Q: What chemical problem does this site on the DinB-like domain-containing protein from Ktedonobacterales pose for a minibinder?

A: Its helices and loops mix greasy side chains with serines and charges of both signs. A binder has to cover the nonpolar patches without stranding polar groups away from water. All structures and outcomes here are computed, with each effect inferred by comparing predicted interfaces, and none is measured.

Q: The target sequence is: MPQFDFTALREGKTTYADMVAEVSYKDLQNYIEQAFETVETILKDTTDAAVNFVPNDPKATEDGERGWTISHIVAHLTAGFEENASASSILARGLALEARLHAETPWETLKTADQVRARLNESRRMSLAYLSAWPDQPNLATTITRIPAFGPMNAIGVGMLGFFHAQMHYEQLRETLKRAAESVNA

The binder starts as: MKFSKEEIKELEKEIAKLAKEASIPYSPAIVQLKYLLKDLKRNLGNPKRAKQLIKYIRKIIKLLKERMKR

The predicted pose of the binder on its target:
């Protein structure tokens, strides 16, 4: 699997476009499916108590150090998956959307482990449906700028943001589950 | 296979209805459906491609309807 070097990106030694240049449409689909499978595996055995556990987060100074619950992280992740998959498919048609897409699930509605897993499954099915609907001859030349520091990106680049966004949260999910389990056992 | 103008009009009406019911004009599903419908109208001369696009549209409509019932 290709290595994505975000340190080199931050240091200006590569561009985001160059970093994902070898990612094919089939690779993109596989990466997104892997991201869902990873999150599903992390959360496979989670419990109602764990998905509602509020960790202390010293960096959340404007929220009284209230961290994100598992339900909150999943609402955030699924919004990112669906927004990027749909935007990617639209850009593959050569169309640059100006407006931000909205895939809002209020995290407060995800009160049980079953609801969290159902949201993930629904998000996976919707995201993969958007990605499967690409044109036979996709436009990979048209670009937009989603993140100023990353520069212009084509449909592959936009789609890969869903994968990288999920990656940023894997350790957050694992740590939150660990701390939830410690709080029950204490 | 022949693609009836009635089927395309039916899909167009259904997508418009879903866009109104969702009350979210920039939903990933609604925006995707609008662009797929536009692509379908451009590809009516290619029956294989048109059939594929109808399949994509119907799948996304089904998934959106399931979500809206929750």
């Amino acid at each position: 699997m290709p290595q994505f070097d975000f340190t080199a990106l931050r240091e200006g030694k590569t561009t985001y476009a160059d970093m994902v240049a070898e990612v094919s449409y089939k690779d993109l689909q596989n990466y997104i499916e892997q991201a869902f499978e990873t999150v599903e595996t992390i959360l496979k055995d989670t419990t109602d108590a764990a998905v509602n556990f509020v960790p202390n987060d010293p960096k959340a100074t404007e929220d009284g150090e209230r961290g994100w619950t598992i339900s909150h992280i999943v609402a955030h992740l699924t919004a990112g998956f669906e927004e990027n998959a749909s935007a990617s498919s639209i850009l593959a048609r050569g169309l640059a959307l100006e407006a931000r897409l909205h895939a809002e699930t209020p995290w407060e509605t995800l009160k049980t482990a079953d609801q969290v897993r159902a949201r993930l499954n629904e998000s996976r099915r919707m995201s993969l449906a958007y990605l499967s609907a690409w044109p036979d001859q996709p436009n990979l030349a048209t670009t937009i700028t989603r993140i100023p520091a990353f520069g212009p990106m084509n449909a592959i680049g936009v789609g890969m943001l869903g994968f990288f966004h999920a990656q940023m949260h894997y350790e957050q999910l694992r740590e939150t589950l660990k701390r939830a389990a410690e709080s029950v056992n204490a | 296979m022949k693609f009836s103008k009635e089927e395309i009009k039916e899909l167009e009406k259904e997508i418009a209805k879903l866009a109104k019911e969702a009350s979210i004009p920039y939903s990933p599903a609604i925006v995707q459906l609008k662009y797929l419908l536009k692509d379908l109208k451009r590809n009516l001369g290619n029956p294989k491609r048109a059939k594929q696009l109808i399949k994509y549209i119907r799948k996304i409509i089904k998934l959106l309807k399931e979500r809206m019932k929750r």

How do I tell their residues apart?

A: The binder ends at position 70, so every higher number belongs to the target. Each variant is compared with the parent sequence, meaning the best design so far.

Q: What does S27T/A29G do? The binder's loop residue Ser27 grazes the target's His102, while Ala29, in helix 2, rests against Tyr130 and hydrogen-bonds to it through its backbone.

A: It ranks lower and is dropped. Thr27 brushes Leu101. Gly29 keeps the hydrogen bond, but it loses its packing against Tyr130, as do Pro28 and Gln32. Glycine may loosen the helix, though the threonine could share the blame.

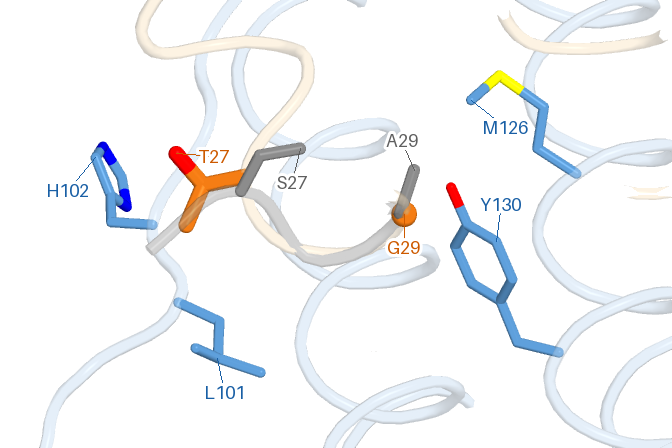
S27T/A29G near the target's Leu101, His102, Met126 and Tyr130, with old side chains gray, new ones orange and target residues blue. Each close-up shows one of several predicted models, with close polar atoms joined by dashes; only those that persist from model to model count as bonds in the text.

Q: And Q52K/Y56D, in helix 3? Gln52 hardly reaches Asp136, and Tyr56 lies against Ser132 and Ala133, hydrogen-bonding to the Ser132 backbone.

A: The predicted effect is positive, and this becomes the parent sequence. Lys52 takes over the bond to the Ser132 backbone, while Asp56 still touches Ala133. Lysine's flexible amine may suit that carbonyl better than a bulky phenol does, but the two mutations are not separated.

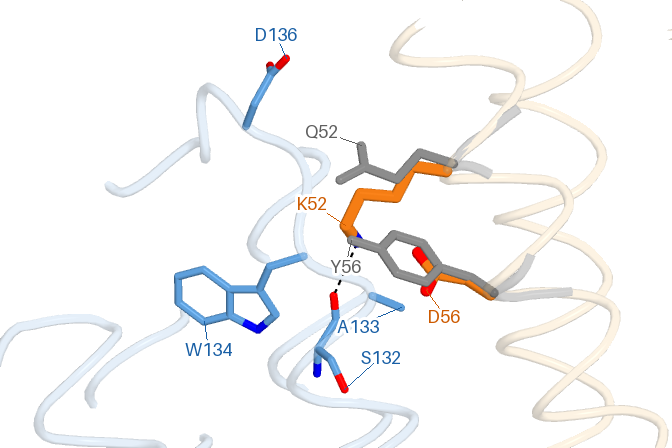
Q52K/Y56D beside the target's Ser132, Ala133, Trp134 and Asp136.

Q: Y26N/Y35V replaces two tyrosines. Tyr26, in the loop, touches Ala99 and pairs backbones with His102; Tyr35, in helix 2, covers Ile90 and Leu95.

A: This variant is predicted to bind better, so both mutations are carried forward. Asn26 keeps the backbone pairing and meets Leu101, the binder's Ile24 settles against Ala103, and Val35 still covers Ile90 and Leu95. The loop may now sit more snugly, although either mutation could be responsible.

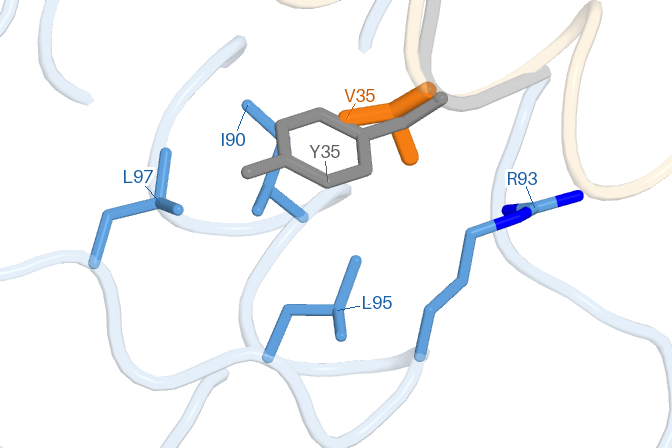
Y35V with the target's Ile90, Arg93, Leu95 and Leu97.

Q: What about I24E/Q32L? Ile24 leans on Ala103, and Gln32, in helix 2, hydrogen-bonds to Ser86 and Ser89 while touching Tyr130.

A: It ranks about level, and the parent sequence stays. Glu24 only skims His102. Leu32 trades the hydrogen bonds for packing against Ser89 and Tyr130, and Ala29 swaps its bond to Tyr130 for packing too. Nonpolar contact may offset the polar losses.

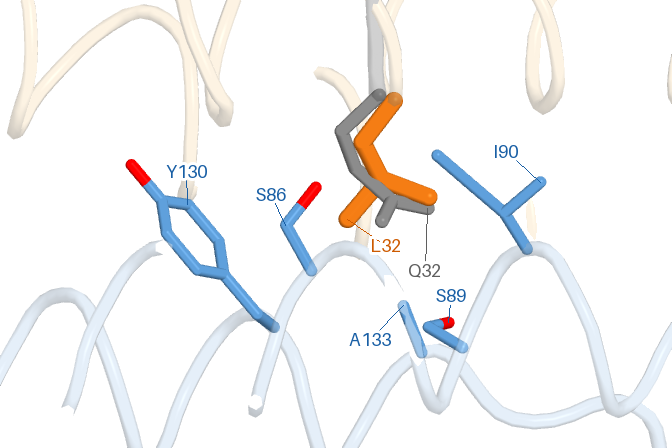
Q32L among the target's Ser86, Ser89, Ile90, Tyr130 and Ala133.

Q: How does N26R/L36F fare? Asn26 contacts Leu101 and the His102 backbone, and Leu36, in helix 2, sits against Ala133.

A: It is expected to be a much weaker binder and is discarded. Arg26 keeps the backbone pairing but shifts to Ala99, and Phe36 touches Arg93 as well as Ala133. Ile24 leaves Ala103, and Gln32 loses its bond to the Ser86 backbone. Either larger side chain might be nudging the binder out of place.

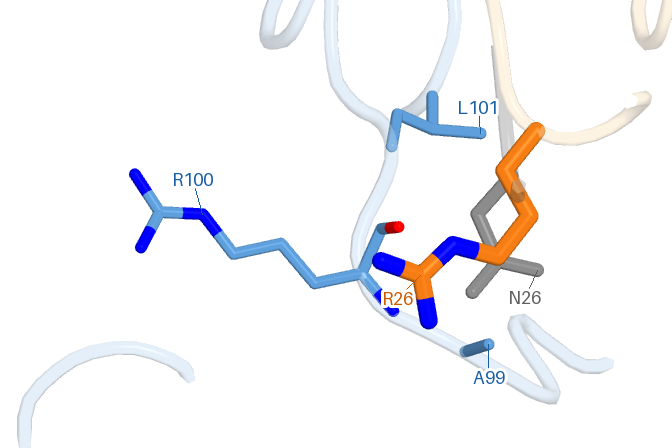
N26R near the target's Ala99, Arg100 and Leu101.

Q: In S23G/K59V, the loop's Ser23 has no lasting target contact, and Lys59, in helix 3, lies against Ala129. What happens?

A: The predicted effect is neutral, so neither is kept. Gly23 makes no steady contact either, Val59 scarcely reaches Ala129, and Asn26 slips off Leu101. These contacts seem to contribute little.

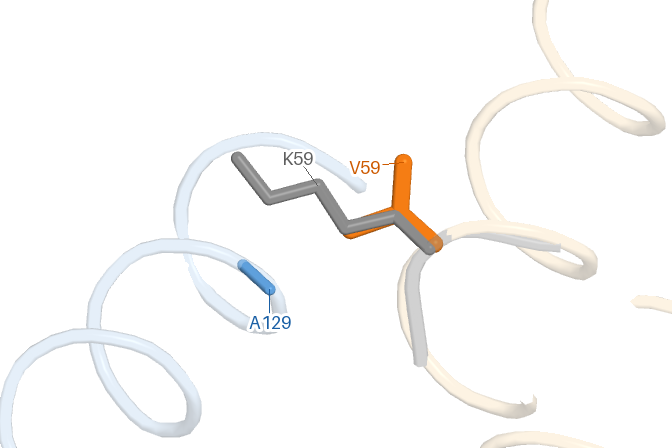
K59V opposite the target's Ala129.

Q: R49H/K55R changes helix 3, where Arg49 forms a salt bridge with Asp136 and Lys55 has no steady partner on the target.

A: The ranking hardly moves, and the parent sequence stands. His49 just grazes Asp136, and Arg55 finds no partner. The lost bridge may be worth little at a watery edge, or be offset by one appearing between the binder's Arg70 and Glu122.

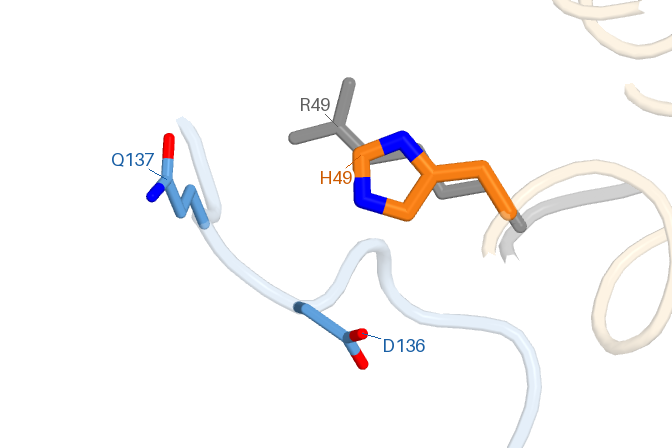
R49H beside the target's Asp136 and Gln137.

Q: What of Q32L/L53T? Gln32 bonds to Ser86 and Ser89, while Leu53, in helix 3, only brushes Arg93.

A: It is predicted to bind about as well and is not adopted. Leu32 again lies against Ser89 and Tyr130, and Thr53 stays marginal. Arg49 loses Asp136 and sits near the like-charged Arg93, at no evident net cost.

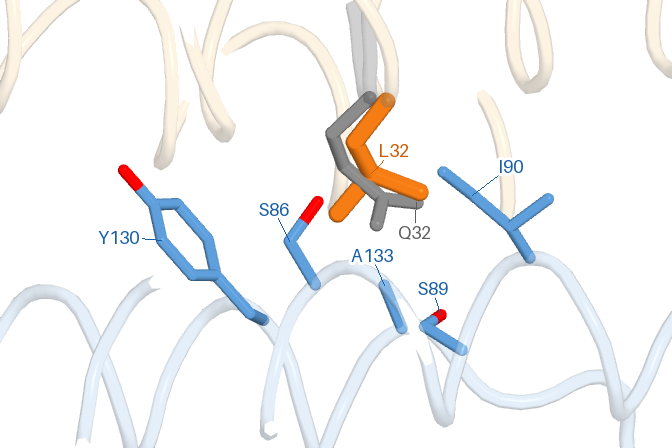
Q32L with the target's Ser86, Ser89, Ile90, Tyr130 and Ala133.

Q: And Q32L/L64Y, which changes the same serine-bonding glutamine along with Leu64, a helix 3 residue just within reach of Met126?

A: Predicted binding is essentially unchanged, as is the parent sequence. Leu32 packs as before, and Tyr64 has no steady target contact, suggesting that it lies outside the interface. In the loop, Ile24 moves to His102 and Asn26 bonds to the Arg100 backbone.

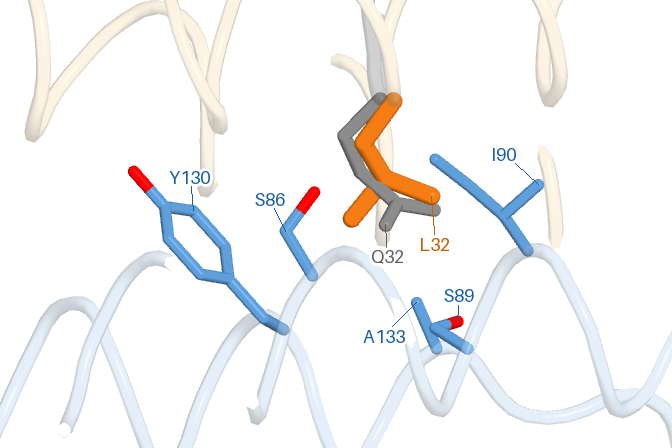
Q32L facing the target's Ser86, Ser89, Ile90, Tyr130 and Ala133.

Q: I24V/D39Y alters Ile24, which touches Ala103, and Asp39, which forms a salt bridge from helix 2 to Arg93. What follows?

A: It ranks alongside the parent sequence without replacing it. Val24 still touches Ala103, and Tyr39 lies against Arg93. An aromatic ring can pack well with arginine, which may make up for the lost charge pair.

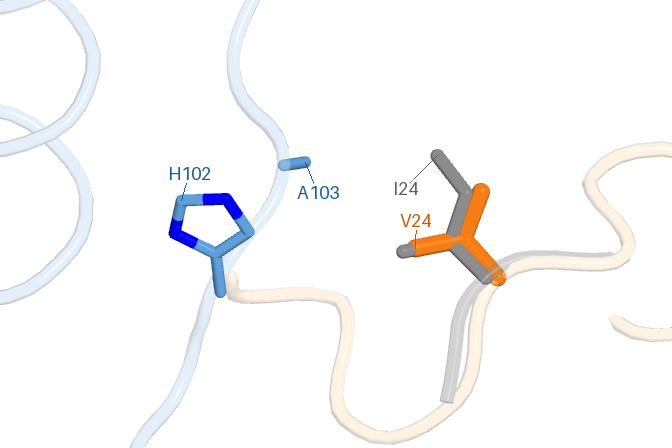
I24V near the target's His102 and Ala103.

Q: What about Q32L/V35Y? Gln32 holds the two serines, and Val35 covers Ile90 and Leu95.

A: The predicted effect is negligible, and nothing is carried forward. Leu32 meets Ser89 and Tyr130, while Tyr35 covers the same patch as valine. That hints that the earlier gain owed more to Asn26, though the accompanying Leu32 clouds the comparison.

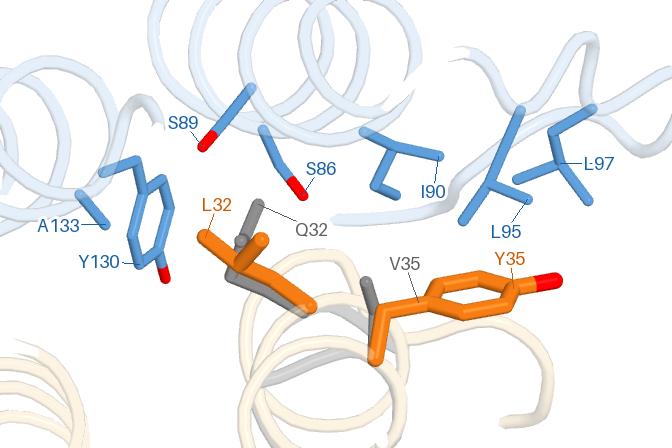
Q32L/V35Y with the target's Ser86, Ser89, Ile90, Leu95, Leu97, Tyr130 and Ala133.

Q: In L53R/L64V, the original leucines make only glancing contact, Leu53 with Arg93 and Leu64 with Met126. How does it compare?

A: It is expected to be a similarly strong binder, and the parent sequence remains. Arg53 brings a positive charge near Arg93, and Val64 still just skims Met126. Water may screen the repulsion, or the nearby Asp39 may soften it.

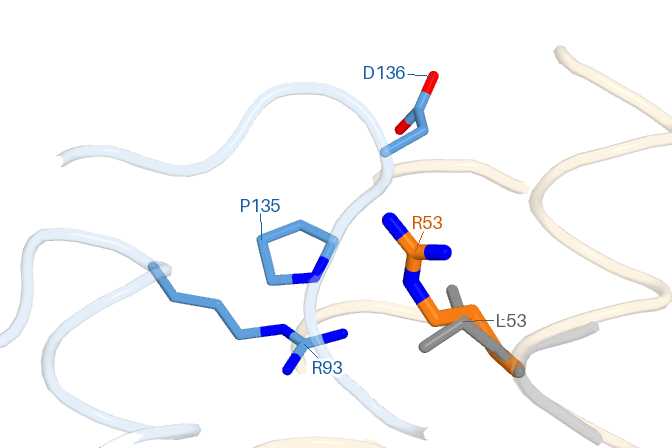
L53R near the target's Arg93, Pro135 and Asp136.

Q: And S27T/I60A? Ser27 grazes His102, and Ile60, in helix 3, presses against Tyr130.

A: This one ranks far lower and is dropped. Ala60 has no steady target contact. Thr27 brushes Leu101 and His102, while Ile24 and Asn26 lose their hold on the target's loop, including the backbone pairing. A gap beside Tyr130 is a plausible cause, but Thr27 has now appeared in two losing variants and may also contribute.

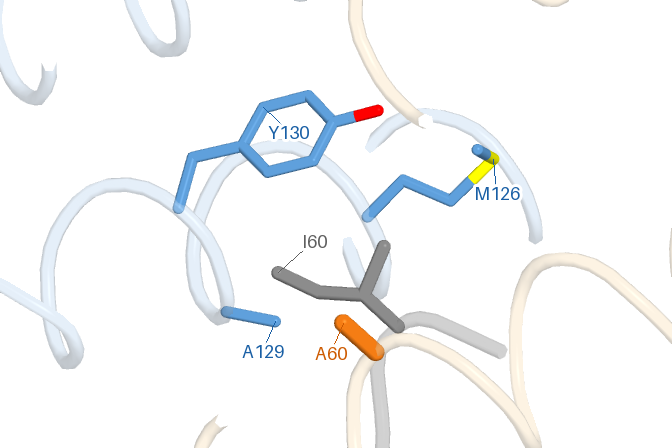
I60A opposite the target's Met126, Ala129 and Tyr130.

Q: D56K/R67F changes helix 3. Asp56 touches Ala133, and Arg67 forms salt bridges with Glu82 and Glu122, close to the like-charged Arg119.

A: It is predicted to bind far worse and is rejected. The binder cannot be placed reliably, so its new contacts are unknown. Phenylalanine cannot pair with the glutamates, and Lys56 adds charge to an already lysine-rich helix; either might matter.

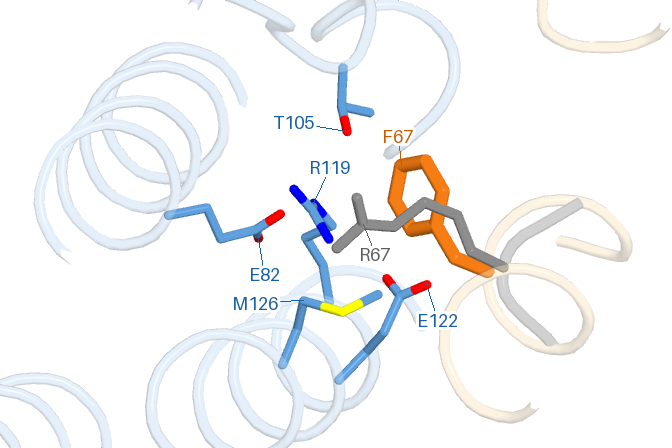
R67F, with the variant laid onto the parent sequence's pose, near the target's Glu82, Thr105, Arg119, Glu122 and Met126.

Q: What does L53N/R67Q do, given Leu53's faint contact with Arg93 and Arg67's bridges to the glutamates?

A: The predicted effect is neutral, leaving the parent sequence in place. Asn53 hydrogen-bonds to Arg93, and Gln67 bonds to Glu122 while touching Met126. The binder's Lys48 replaces Arg49 as the partner of Asp136. A positive charge at 67 therefore seems dispensable, at least with these new contacts.

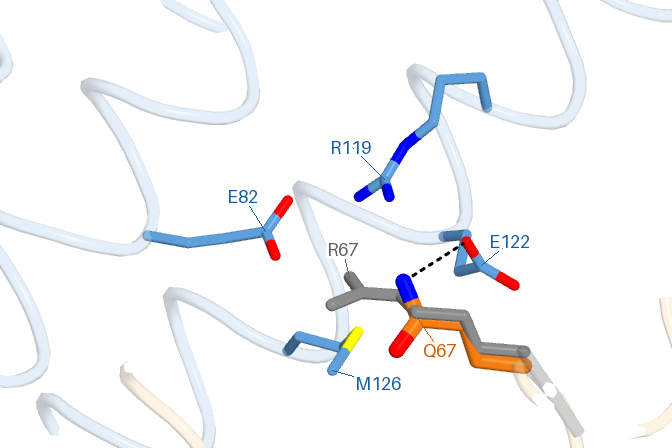
R67Q among the target's Glu82, Arg119, Glu122 and Met126.

Q: How about I24D/K59V, where Ile24 rests against Ala103 and Lys59 against Ala129?

A: It ranks about the same and is set aside. Asp24 only skims His102, Val59 hardly reaches Ala129, and Asn26 leaves Leu101. Both positions appear to lie on a forgiving rim.

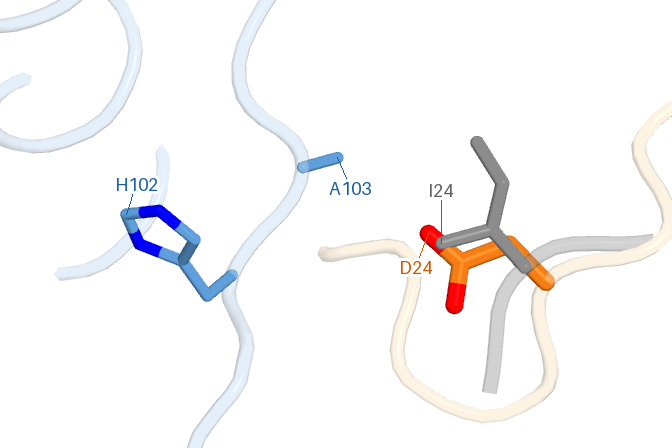
I24D beside the target's His102 and Ala103.

Q: And I24L/R49N? Ile24 has its Ala103 contact, and Arg49 its salt bridge to Asp136.

A: Expected binding strength holds steady, so the parent sequence is retained. Leu24 just grazes Ala103, and Asn49 has no steady target contact. Arg70 again pairs with Glu122, so the lost bridge may be either minor or compensated.

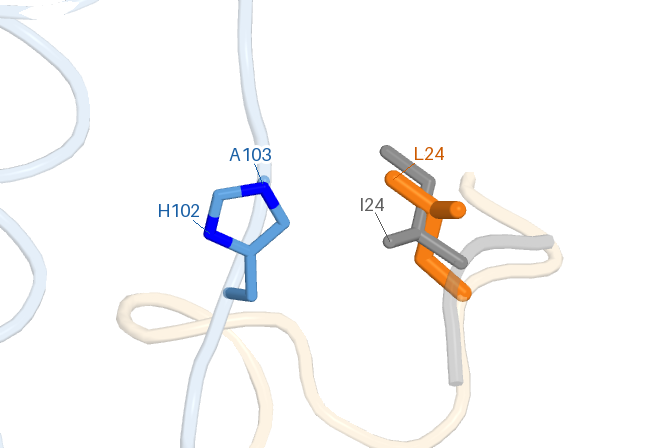
I24L next to the target's His102 and Ala103.

Q: What happens with Q32L/R49Y, replacing Gln32 at Ser86 and Ser89, and Arg49 at Asp136?

A: It ranks level with the parent sequence and is not kept. Leu32 lies against both serines and Tyr130. Tyr49 hydrogen-bonds to Arg93 and touches Pro135 and Asp136, while Arg67 loses its bridge to Glu122 and Arg70 gains one. The gains and losses seem to cancel.

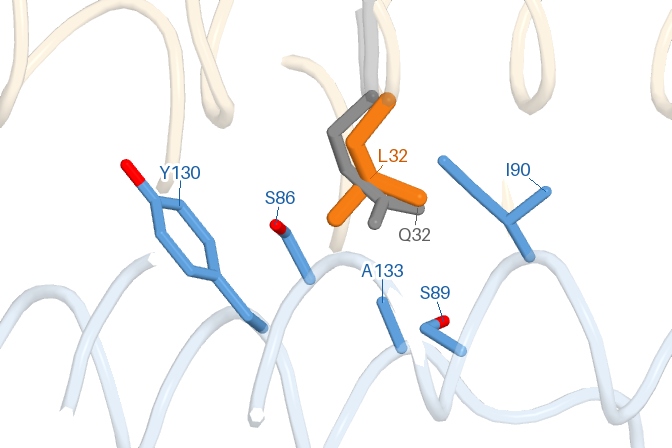
Q32L set against the target's Ser86, Ser89, Ile90, Tyr130 and Ala133.

Q: Which design comes out best overall?

A: The one carrying Y26N/Y35V/Q52K/Y56D. It ranks far higher than the start, and its interface is predicted with confidence.

Its sequence is: MKFSKEEIKELEKEIAKLAKEASIPNSPAIVQLKVLLKDLKRNLGNPKRAKKLIKDIRKIIKLLKERMKR

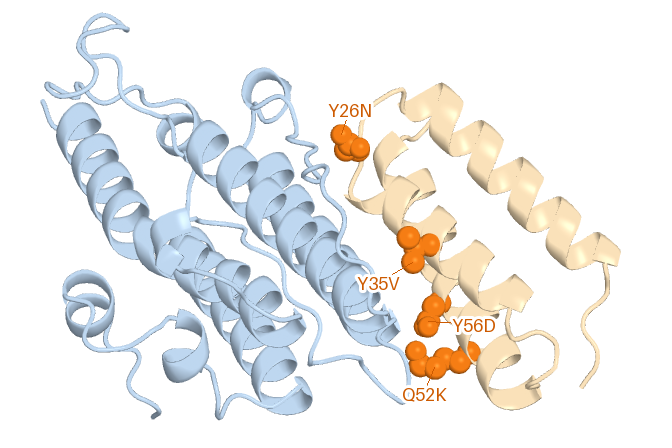
The final complex, with the target pale blue, the binder pale orange and side chains that differ from the start as orange spheres.

Q: What does this target want from a binder?

A: The predictions favor close cover of the target's Tyr130 by the binder's Pro28, Ala29, Gln32 and Ile60. Position 32 accepts glutamine or leucine, and position 35 accepts valine or tyrosine over Ile90 and Leu95. Leu36 meets Ala133, and Leu63 lies against Arg125 and Met126.

Around this core, they favor a compact Asn26 whose backbone pairs with His102, and Lys52 reaching the backbone of Ser132 and Trp134, with Asp56 alongside. At 67, a long polar side chain, arginine or glutamine, suits Glu122. Positions 24, 49, 53, 59 and 64 tolerate varied chemistry, and none of the changes there brings a predicted gain.

The combinations to avoid are shrinking Ala29 or Ile60 alongside Thr27, enlarging 26 and 36 together to arginine and phenylalanine, and pairing Lys56 with Phe67. Because these mutations come in pairs, the predictions warn against the combinations more firmly than against any single residue.